The target is a PrcB C-terminal domain-containing protein from bacteria, and the sequence used here may be only one domain of it.

Target sequence: MRIHHLVLCLVSPLLSSCTGSSANQTTGTPFVNVPYTVVSQGIQQSIKNQQLHVVTDATQLAALTATAAFIPALPALDLDVNNLVAIFLPPGTGCDALGIVNVSESADVVLVELEKTVPGDNMPCVALVPNHGPSVLATMPKSGKSVSFAFTIRKAG

The binding site is mostly β-strand. Its core is the target's run from Ser146 to Lys155, flanked by strand residues Leu52, Val54, Val101, Ser104, Val109, Leu111 and Glu113, with Thr29, Phe31 and Gln50 contributing from loops. Much of this surface is greasy, but Glu113 adds a negative charge and Arg154 and Lys155 add positive ones.

The binder is a 78-residue minibinder.

Starting binder: MSNYLRQVVEIARAFKEKLKEIKEDEESKFYLFSPLPDDGTDESFIEYYVYLNENDNLVVEVEDDDETIEDLEDLPLQ

The two are predicted to dock like this:
Amino acid sequence: MRIHHLVLCLVSPLLSSCTGSSANQTTGTPFVNVPYTVVSQGIQQSIKNQQLHVVTDATQLAALTATAAFIPALPALDLDVNNLVAIFLPPGTGCDALGIVNVSESADVVLVELEKTVPGDNMPCVALVPNHGPSVLATMPKSGKSVSFAFTIRKAG
Amino acid sequence: MSNYLRQVVEIARAFKEKLKEIKEDEESKFYLFSPLPDDGTDESFIEYYVYLNENDNLVVEVEDDDETIEDLEDLPLQ
């Protein structure tokens, strides 16, 4: 019975929906958080250009792994119940970081929010020439919605 | 306007507060990649550069195309 969730609005004010005071404008932001699991971040692989993948079945996964040649190999993935998103960037400075900061969905779209951090002028970066760029791969529940990627690129320091 | 463009605009509007922070820090950038309608390829994403202009109006530019959507607050909500 869903009556407990009405009481939980008072117990779980983390959503801030009880106030109705949203940031100046985004009345009715339609996105809700989606659980996701990062399965690989920054491992050795051979893709050296920007690529965005939504992998929905074993055939697509085999094609990706044949191209990327991950070291270590990815864990076993259940693509009957999940999709995999895979993001690859060029090597950059060798000190660039890439991660997923949130996944959310609306009625029509899954939104994967990413952040790339480039070392600032005041941050020392001593790196050998990298053989690979930043990457991140994550699973999330399978849906038929389109997937969009939002990149915030910022300079640390 | 197609449905995917409307979705892109709705996503961009949801980032308006982050875009205000990015405007204050000229070293930061925000991009949105959204797929074309499903054509059977896994590389069919359009890149949108999203920012606030000098009048604090949301601008969505399609990279590698002349198409620009300005003053999104004035667009019909239909």
């Amino acid at each position: 019975m869903r009556i407990h969730h009405l009481v939980l609005c008072l117990v779980s004010p983390l959503l801030s929906s009880c106030t109705g005071s949203s940031a100046n404008q985004t009345t009715g932001t339609p996105f809700v958080n989606v659980p996701y699991t990062v399965v690989s971040q920054g491992i050795q692989q051979s893709i050296k250009n920007q690529q965005l993948h939504v992998v929905t079945d074993a055939t697509q996964l085999a094609a990706l792994t044949a191209t990327a040649a991950f070291i270590p190999a990815l864990p076993a993935l259940d693509l009957d119940v999940n999709n995999l998103v895979a993001i690859f960037l060029p090597p950059g400075t060798g000190c660039d970081a890439l991660g997923i900061v949130n996944v959310s969905e609306s009625a029509d779209v899954v939104l994967v929010e990413l952040e790339k951090t480039v070392p600032g002028d005041n941050m020392p970066c001593v790196a050998l020439v990298p053989n690979h760029g930043p990457s991140v791969l994550a699973t999330m529940p399978k849906s038929g919605k389109s997937v969009s990627f939002a990149f915030t690129i910022r300079k640390a320091g | 306007m197609s449905n995917y463009l409307r979705q892109v605009v709705e996503i961009a509007r949801a980032f308006k507060e982050k875009l205000k922070e990015i405007k204050e820090d000229e070293e930061s950038k925000f991009y949105l990649f959204s797929p074309l309608p499903d054509d059977g390829t896994d590389e069919s994403f359009i890149e949108y550069y999203v920012y606030l202009n000098e009048n604090d109006n949301l601008v969505v530019e399609v990279e590698d195309d002349d198409e620009t959507i300005e003053d999104l607050e004035d667009l019909p909500l239909q």

It meets the site with one helix and one strand. On the helix, the binder's Ile11 and Phe15 cover the target's Phe31, Val109, Leu111, Glu113 and Ala150, while Lys18 hydrogen-bonds to Thr152. On the strand, the backbones of binder residues Lys29, Tyr31 and Phe33 pair with those of the target's Ile153, Phe151 and Phe149. Behind that strand, the binder's Phe45 rests on the target's Leu52 and Phe149.

All structures here, and every gain, loss or tie, are computed estimates, not measurements. "The baseline" means the best design so far, and each variant is built from it.

## Variant 1: K29R/L32F/P35S

For K29R/L32F/P35S, the model expects binding to fall sharply, so the baseline stays as it was. All three mutations sit on the binder's first strand. Before the change, Lys29 pairs backbone to backbone with the target's Ile153, Leu32 covers Ala150 and Pro35 covers Val147. Afterwards the model cannot place the binder reliably, so there are no new contacts to read. Phe32's extra bulk beside small Ala150 may contribute, but the three mutations cannot be separated.

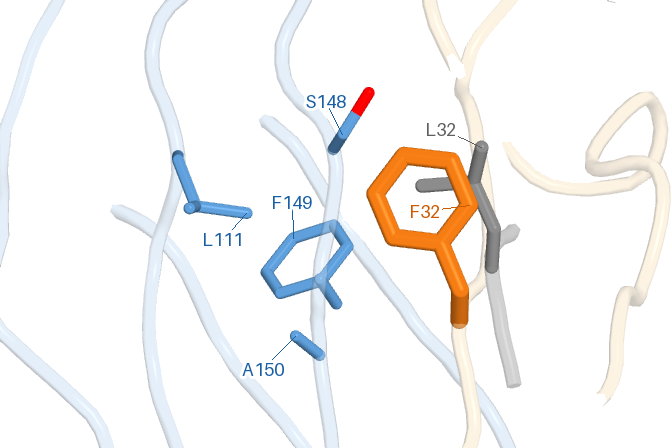
Close-up of L32F, with the old side chain gray, the new one orange and the target's Leu111, Ser148, Phe149 and Ala150 blue. Throughout, dashed lines are the polar contacts of just the one model drawn; only those that persist from model to model count as bonds in the text.

## Variant 2: R13I/E27V/Y31E

According to the structural model, R13I/E27V/Y31E decreases binding to the target, and the baseline is kept. On the helix, Ile13 gains a contact with the target's Val109 where Arg13 had none. In the loop, Glu27 leaves Lys155, and Val27 only grazes Ile3. On the strand, Tyr31 gives up its backbone pairing with Phe151 and its cover of Ile153; Glu31 just brushes the target's Val7 and Leu8. The binder now sits differently on the target. Part of the loss may be that uncharged valine cannot attract Lys155.

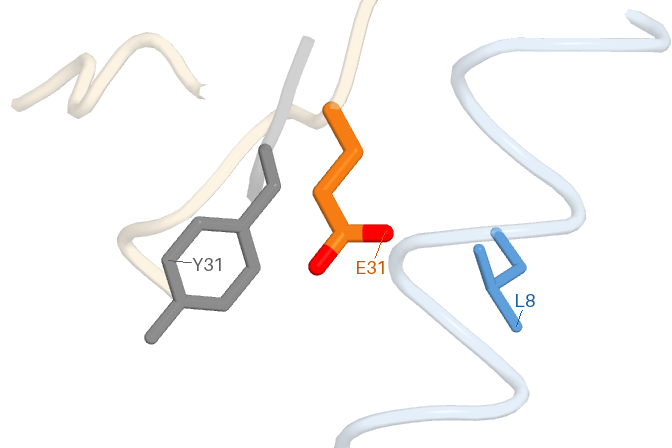
Close-up of Y31E, with the old binder laid onto the new pose and the target's Leu8 drawn.

## Variant 3: E27R/F33R

Basically, E27R/F33R pushes predicted binding downward, and the baseline does not change. Arg27 touches the target's Ile153, Arg154 and Lys155 only lightly, where Glu27 held Lys155 firmly. On the strand, Arg33 keeps its backbone pairing with Phe149 and its contacts with Leu52 and Phe151, but loses Gln50. The pose shifts, and the binder's Phe15 comes away from Ala150. A likely contributor is charge: Arg27 puts a positive group beside two others.

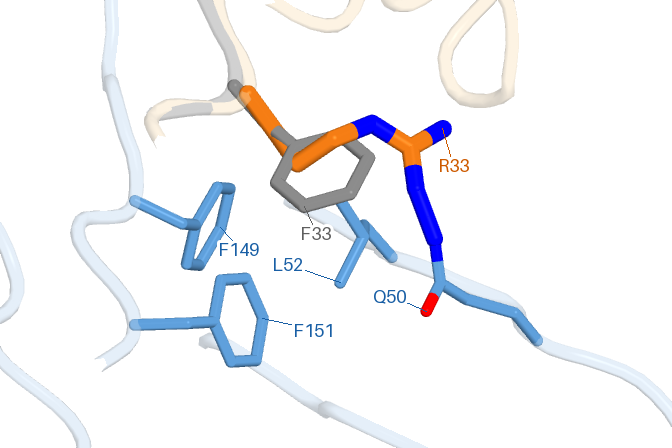
Close-up of F33R, with the target's Gln50, Leu52, Phe149 and Phe151 drawn.

## Variant 4: I22L/L36V

In silico, I22L/L36V should raise affinity for the target, and both mutations carry forward into a new baseline. Residue 22 lies toward the end of the binder's helix. Ile22 only skims the target's Thr152, whereas Leu22 rests firmly against it. Residue 36, in a loop, has no steady target contact before or after. The better cover of Thr152 is the likeliest reason for the gain, though the two mutations were not tested apart.

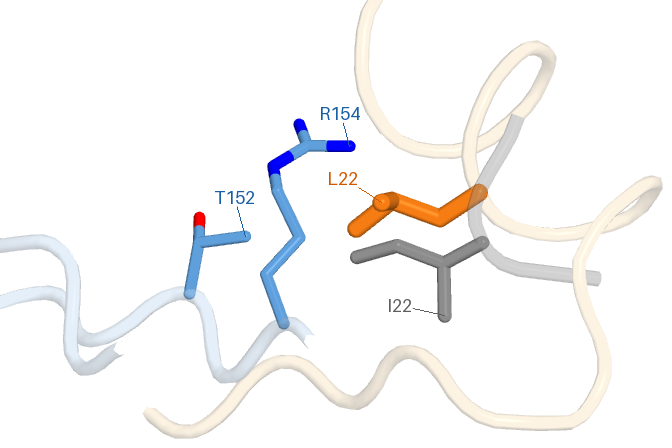
Close-up of I22L, with the target's Thr152 and Arg154 drawn.

## Variant 5: E10W/S28Q/L32F

The predicted affinity of the E10W/S28Q/L32F variant, set against the running best, comes out far behind, and the baseline holds. In the baseline, Glu10 on the helix lies against the target's Pro30 and Phe31, Ser28 in the loop brushes Ile153 and Arg154, and Leu32 covers Ala150. With the mutations, no trustworthy placement emerges. As in variant 1, the size of Phe32 beside Ala150 is one possible cause, but Trp10 and Gln28 are equally open to suspicion.

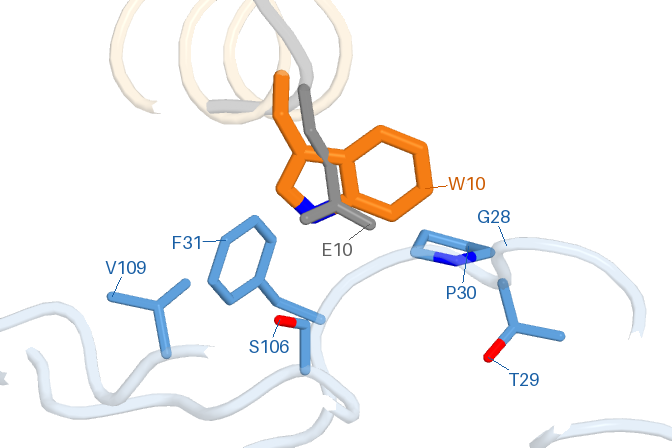
Close-up of E10W, with the target's Gly28, Thr29, Pro30, Phe31, Ser106 and Val109 drawn.

## Variant 6: L22F/F33I

For L22F/F33I, the model expects binding to fall, so the baseline remains. On the helix, Phe22 still covers the target's Thr152, just as Leu22 does. On the strand, Ile33 keeps the backbone pairing with Phe149 and the contacts with Leu52 and Phe151, losing only Gln50. These contacts are too similar to explain the drop.

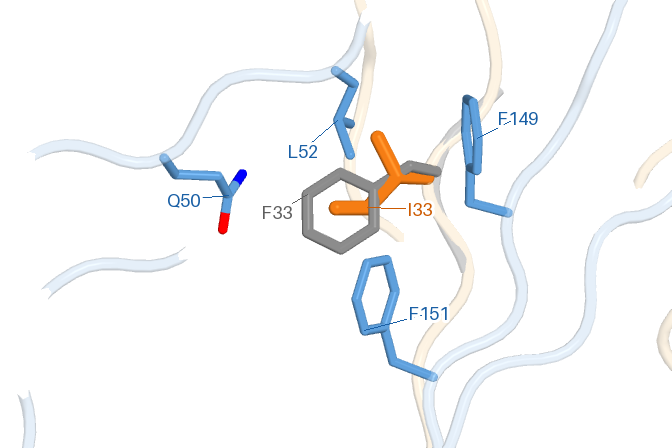
Close-up of F33I, with the target's Gln50, Leu52, Phe149 and Phe151 drawn.

## Variant 7: L22G/Y31I/F33L

According to the structural model, L22G/Y31I/F33L decreases binding to the target, and none of the three is kept. Gly22 no longer reaches the target's Thr152. Ile31 preserves the backbone pairing with Phe151 but loses Tyr31's side-chain cover of Phe151 and Ile153. Leu33 gives up only Gln50. Elsewhere, the binder's Lys18 loses its hydrogen bond to Thr152, Glu27 its salt bridge with Lys155, and Lys29 its backbone pairing with Ile153. Glycine, having no side chain to cover Thr152, probably accounts for some of the loss.

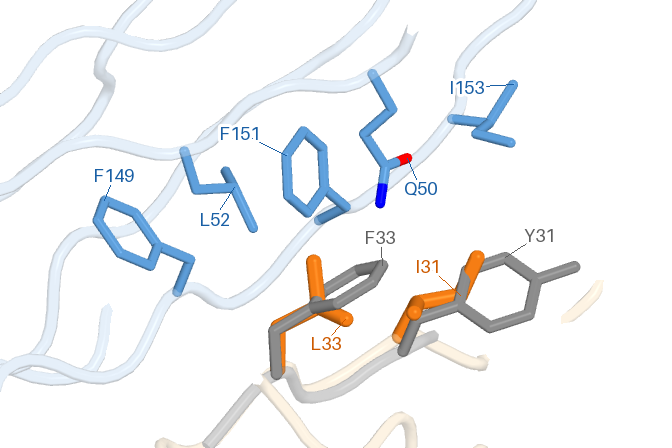
Close-up of Y31I and F33L, with the target's Gln50, Leu52, Phe149, Phe151 and Ile153 drawn.

## Variant 8: E10A/F15I/E43K

Basically, E10A/F15I/E43K pushes predicted binding downward, and the baseline stands. On the helix, Ala10 merely grazes the target's Phe31, where Glu10 held both Pro30 and Phe31. Ile15 skims Leu111 and Glu113 and no longer reaches Ala150, which Phe15 covered. Residue 43, in a loop, touches nothing steadily in either form. The binder's Lys18 also loses its hydrogen bond to Thr152. The smaller side chains at 10 and 15 leave more of the target uncovered, a plausible reason for the drop.

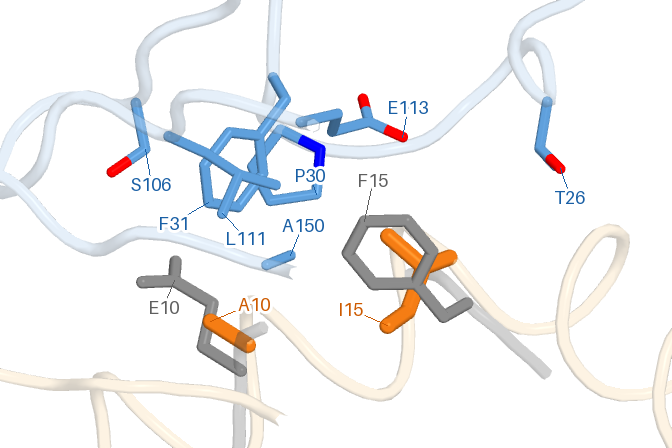
Close-up of E10A and F15I, with the target's Thr26, Pro30, Phe31, Ser106, Leu111, Glu113 and Ala150 drawn.

## Variant 9: F15L/L22Y/L32Y

In silico, F15L/L22Y/L32Y should lower affinity for the target, and the baseline is unchanged. Leu15 keeps Glu113 and Ala150 but loses Leu111. Tyr22 still covers Thr152. On the strand, Tyr32 only brushes Phe149 and Ala150, where Leu32 sat firmly on Ala150. The binder's Lys18 trades its hydrogen bond to Thr152 for a salt bridge with Glu113, while Glu27 loses Lys155 and Lys29 loses its backbone pairing with Ile153. Tyr32 may simply be too large for its place beside Ala150.

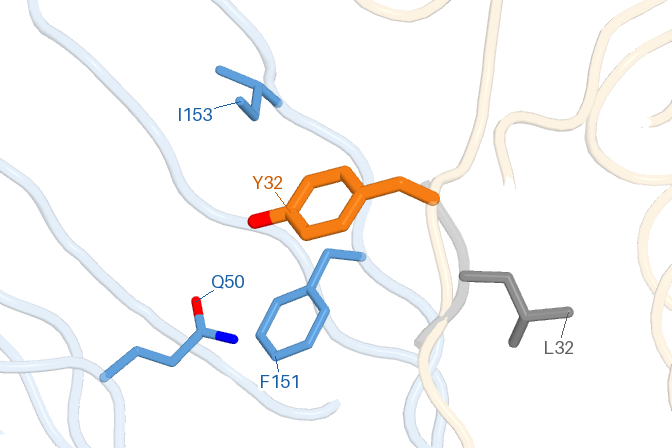
Close-up of L32Y, with the old binder laid onto the new pose and the target's Gln50, Phe151 and Ile153 drawn.

## Variant 10: K18E/L22S/S28W

The predicted affinity of the K18E/L22S/S28W variant, set against the running best, comes out far behind, so the baseline persists. Lys18 hydrogen-bonds to the target's Thr152; Glu18 instead lies close to Glu113. Ser22 loses Leu22's hold on Thr152. Trp28 gains a contact with that same threonine, and the binder's Glu27 now rests on Lys155. These gains do not make up for the losses. Repulsion between two negative charges, Glu18 and the target's Glu113, is a likely part of the cost.

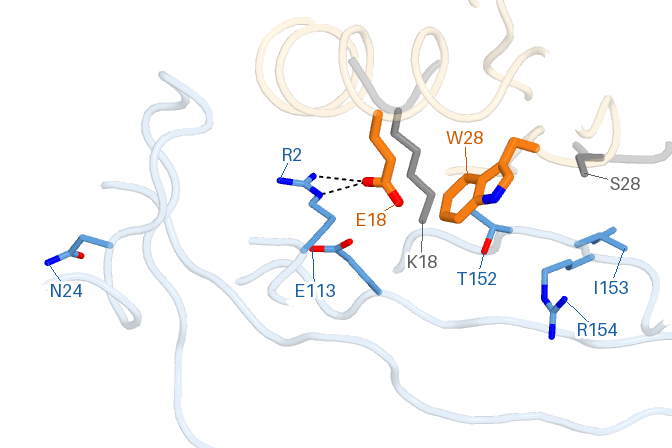
Close-up of K18E and S28W, with the target's Arg2, Asn24, Glu113, Thr152, Ile153 and Arg154 drawn.

## Variant 11: A14E/L22Y/F45M

For A14E/L22Y/F45M, the model expects binding to fall a long way, and the baseline stays put. On the helix, Glu14 still rests on the target's Phe31, as Ala14 does, but Tyr22 loses Thr152. On the second strand, Met45 keeps Phe149 and loses Leu52. The pose shifts, and Lys18 exchanges its hydrogen bond to Thr152 for a salt bridge with Glu113. Reduced cover of Leu52 and Thr152 probably matters, though the share of each mutation is unknown.

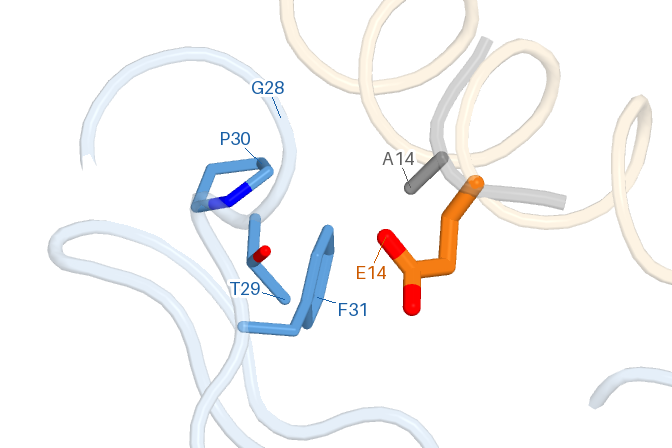
Close-up of A14E, with the old binder laid onto the new pose and the target's Gly28, Thr29, Pro30 and Phe31 drawn.

## Variant 12: Q7E/E10Q/F30H

According to the structural model, Q7E/E10Q/F30H greatly decreases binding to the target, and the baseline is retained. On the helix, residue 7 brushes the target's Asp108 and Ser146 in either form. Gln10 leaves Pro30 and Phe31 for a hydrogen bond to Ser106. On the strand, Phe30 covers Ala150 and Phe151, while His30 turns to Thr152, with a hydrogen bond. Lys18 gains a salt bridge with Glu113, and Leu22 loses Thr152. Replacing greasy Phe30 with a more polar side chain is a probable contributor.

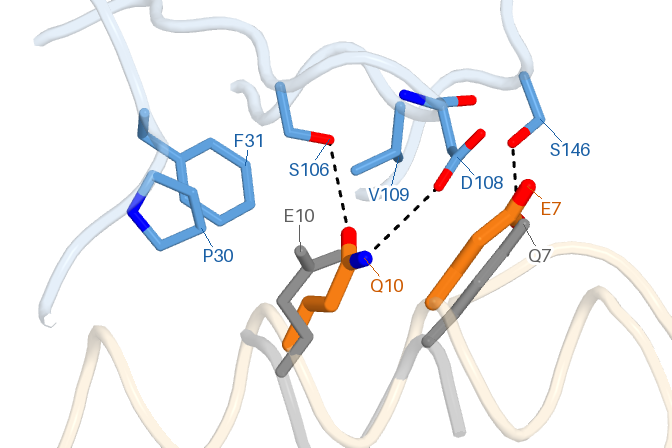
Close-up of Q7E and E10Q, with the target's Pro30, Phe31, Ser106, Asp108, Val109 and Ser146 drawn.

## Variant 13: A14H/F15L/K29E

Basically, A14H/F15L/K29E pushes predicted binding upward, and all three mutations join the baseline. On the helix, His14 rests on the target's Phe31, as Ala14 did. Leu15 keeps Leu111 but gives up Glu113 and Ala150. On the strand, Glu29 retains the backbone pairing with Ile153 and adds side-chain cover of it. Lys18 again swaps its hydrogen bond to Thr152 for a salt bridge with Glu113. An aromatic histidine facing aromatic Phe31 may help, but the mutations arrive together and none can claim the gain.

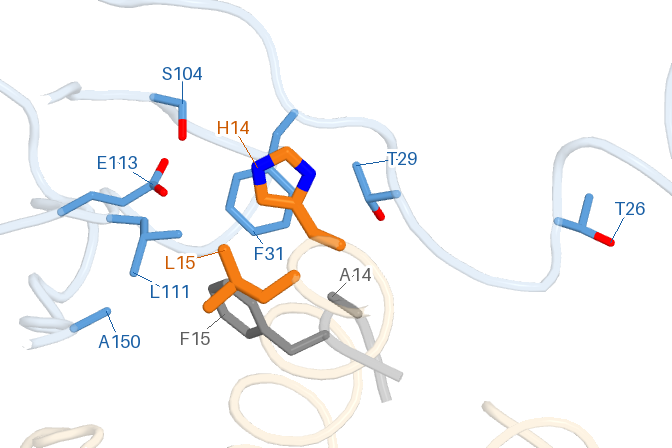
Close-up of A14H and F15L, with the target's Thr26, Thr29, Phe31, Ser104, Leu111, Glu113 and Ala150 drawn.

## Variant 14: L15Y/F30V

In silico, L15Y/F30V should greatly lower affinity for the target, and the baseline is left alone. Tyr15 exchanges Leu111 for Glu113, with a hydrogen bond, and Ala150. Val30 only skims Ala150, Phe151 and Thr152, where Phe30 held the first two firmly. As the pose shifts, the binder's Gln7 loses a hydrogen bond to Ser146, Glu10 loses Thr29, and Lys18 trades its salt bridge with Glu113 for contact with Thr152. Valine's smaller size at position 30 likely costs cover.

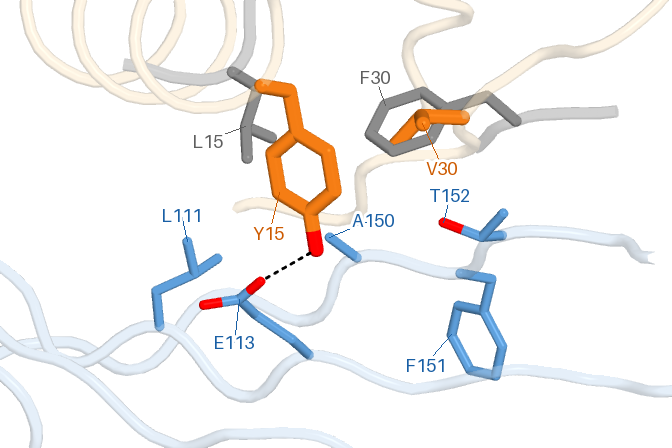
Close-up of L15Y and F30V, with the target's Leu111, Glu113, Ala150, Phe151 and Thr152 drawn.

## Variant 15: E27W/D42L

The predicted affinity of the E27W/D42L variant, set against the running best, comes out about even, and the baseline is not replaced. Glu27 forms a salt bridge with the target's Lys155. Trp27 gives that up but spreads over Val118, Ile153, Arg154 and Lys155. Leu42, also in a loop, just grazes Val54, where Asp42 had no steady contact. Tryptophan's large surface may offset the lost charge pair.

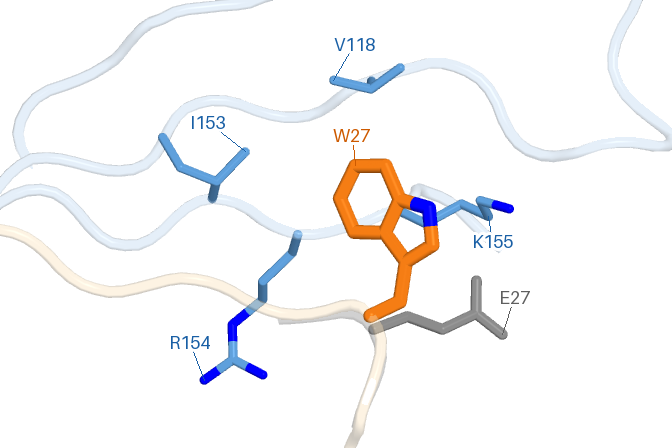
Close-up of E27W, with the target's Val118, Ile153, Arg154 and Lys155 drawn.

## Variant 16: E29T/L32F

For E29T/L32F, the model expects binding to fall, and the baseline carries on. Thr29 loses both the backbone pairing with the target's Ile153 and the cover of it, only brushing Phe151 and Thr152. Phe32 still rests on Ala150. The pose shifts: His14 gains a hydrogen bond to Glu113 and Phe30 reaches Thr152, while Leu15 trades Leu111 for Ala150, Gln7 loses Asp108 and Glu10 loses Thr29. Threonine, shorter than glutamate, probably covers Ile153 less well.

## Variant 17: Q7F/P35L/F45W

According to the structural model, Q7F/P35L/F45W strongly decreases binding to the target, and the baseline survives. Phe7 keeps Asp108 and Val109 and touches Ser146, but loses Gln7's hydrogen bond to that serine. Leu35 barely meets Val147, which Pro35 covers well. Trp45 keeps Leu52 and Phe149, adds Val54 and hydrogen-bonds to the backbone of Leu52. The pose shifts despite these additions. Phenylalanine's nonpolar side chain cannot replace glutamine's hydrogen bond, which may be one cost.

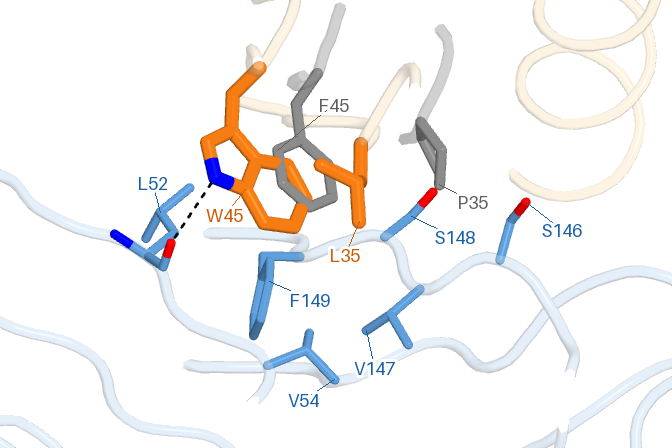
Close-up of P35L and F45W, with the target's Leu52, Val54, Ser146, Val147, Ser148 and Phe149 drawn.

## Variant 18: F33K/S34I/P37A

Basically, F33K/S34I/P37A pushes predicted binding upward, and the three mutations enter the baseline. Lys33 keeps the backbone pairing with the target's Phe149 and covers Leu52, Phe149 and Phe151, losing Gln50. Ile34 only grazes Ser148, to which Ser34 hydrogen-bonded. Residue 37, in a loop, has no steady contact either way. The pose shifts, and Gln7 and Glu10 lose contacts with Asp108, Ser146 and Thr29. The contacts do not explain the gain.

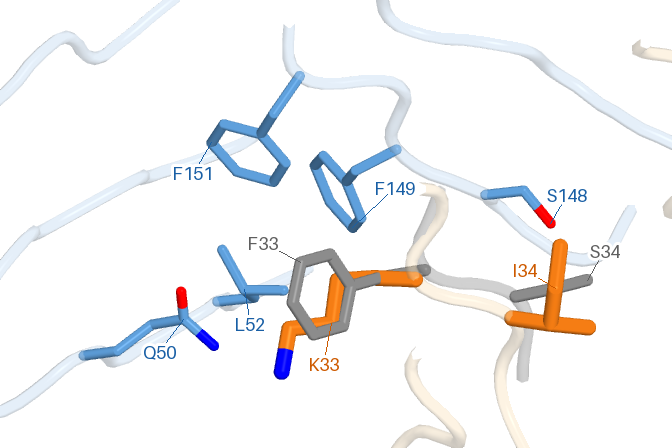
Close-up of F33K and S34I, with the target's Gln50, Leu52, Ser148, Phe149 and Phe151 drawn.

## Variant 19: K18H/E27K/Y31F

In silico, K18H/E27K/Y31F should greatly lower affinity for the target, and the baseline stays. His18 loses even the light touches Lys18 makes on Val101, Glu113 and Thr152. Lys27 gives up the salt bridge with Lys155 and finds no steady partner. Phe31 loses the backbone pairing with Phe151 and the cover of Phe151 and Ile153, merely brushing the target's Leu8. The pose shifts, bringing the binder's Asp64 onto Arg154. Like charges at Lys27 and the target's Lys155 probably contribute.

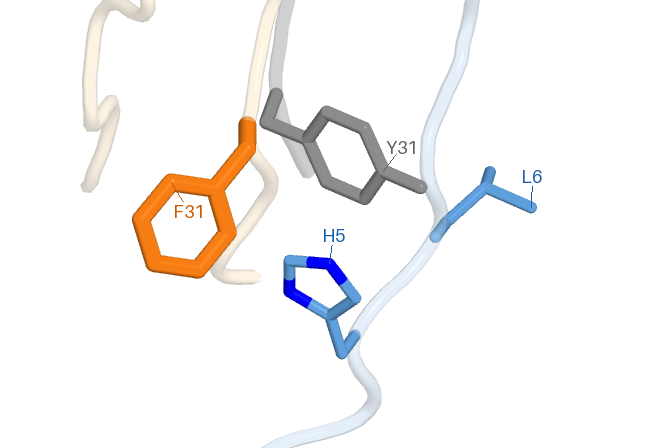
Close-up of Y31F, with the old binder laid onto the new pose and the target's His5 and Leu6 drawn.

## The best design

The overall best is variant 18, predicted to bind far better than the starting design. It carries A14H, F15L, I22L, K29E, F33K, S34I, L36V and P37A, and the model is confident of its interface.

Final binder: MSNYLRQVVEIARHLKEKLKELKEDEESEFYLKIPVADDGTDESFIEYYVYLNENDNLVVEVEDDDETIEDLEDLPLQ

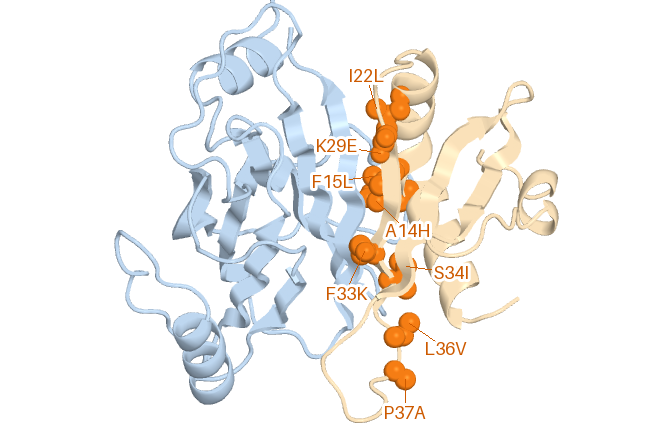
The whole final complex, with the target pale blue, the binder pale orange and the side chains that differ from the start shown as orange spheres.

## What this target wants from a binder

The predictions favor a strand that pairs with the target's Phe149, Phe151 and Ile153 through the backbones of binder residues 33, 31 and 29. Tyr31 looks worth keeping: glutamate, isoleucine and phenylalanine all appear in losing variants. Phe30 and Leu32 should stay greasy and keep their sizes, since histidine or valine at 30 and phenylalanine or tyrosine at 32 accompany losses. Pro35 and Phe45 also lose whenever replaced. Position 29 accepts glutamate, but not arginine or threonine in the combinations tried. Position 33 is less clear: lysine appears in a gain, arginine, isoleucine and leucine in losses.

On the helix, leucine at 22 is favored against Thr152 over every alternative tried. Histidine at 14 suits Phe31 better than glutamate appears to. Leucine at 15 features in one gain and one loss, so its value depends on its companions. Keeping Gln7 and Glu10 is the safer course, as no replacement has helped.

Charge deserves care. A positive side chain at 18 suits the target's Glu113, and a negative one at 27 suits Lys155; reversing either accompanies a loss, although tryptophan at 27 breaks even. Nearly all these mutations came in groups, so each preference is a predicted tendency, not an isolated effect.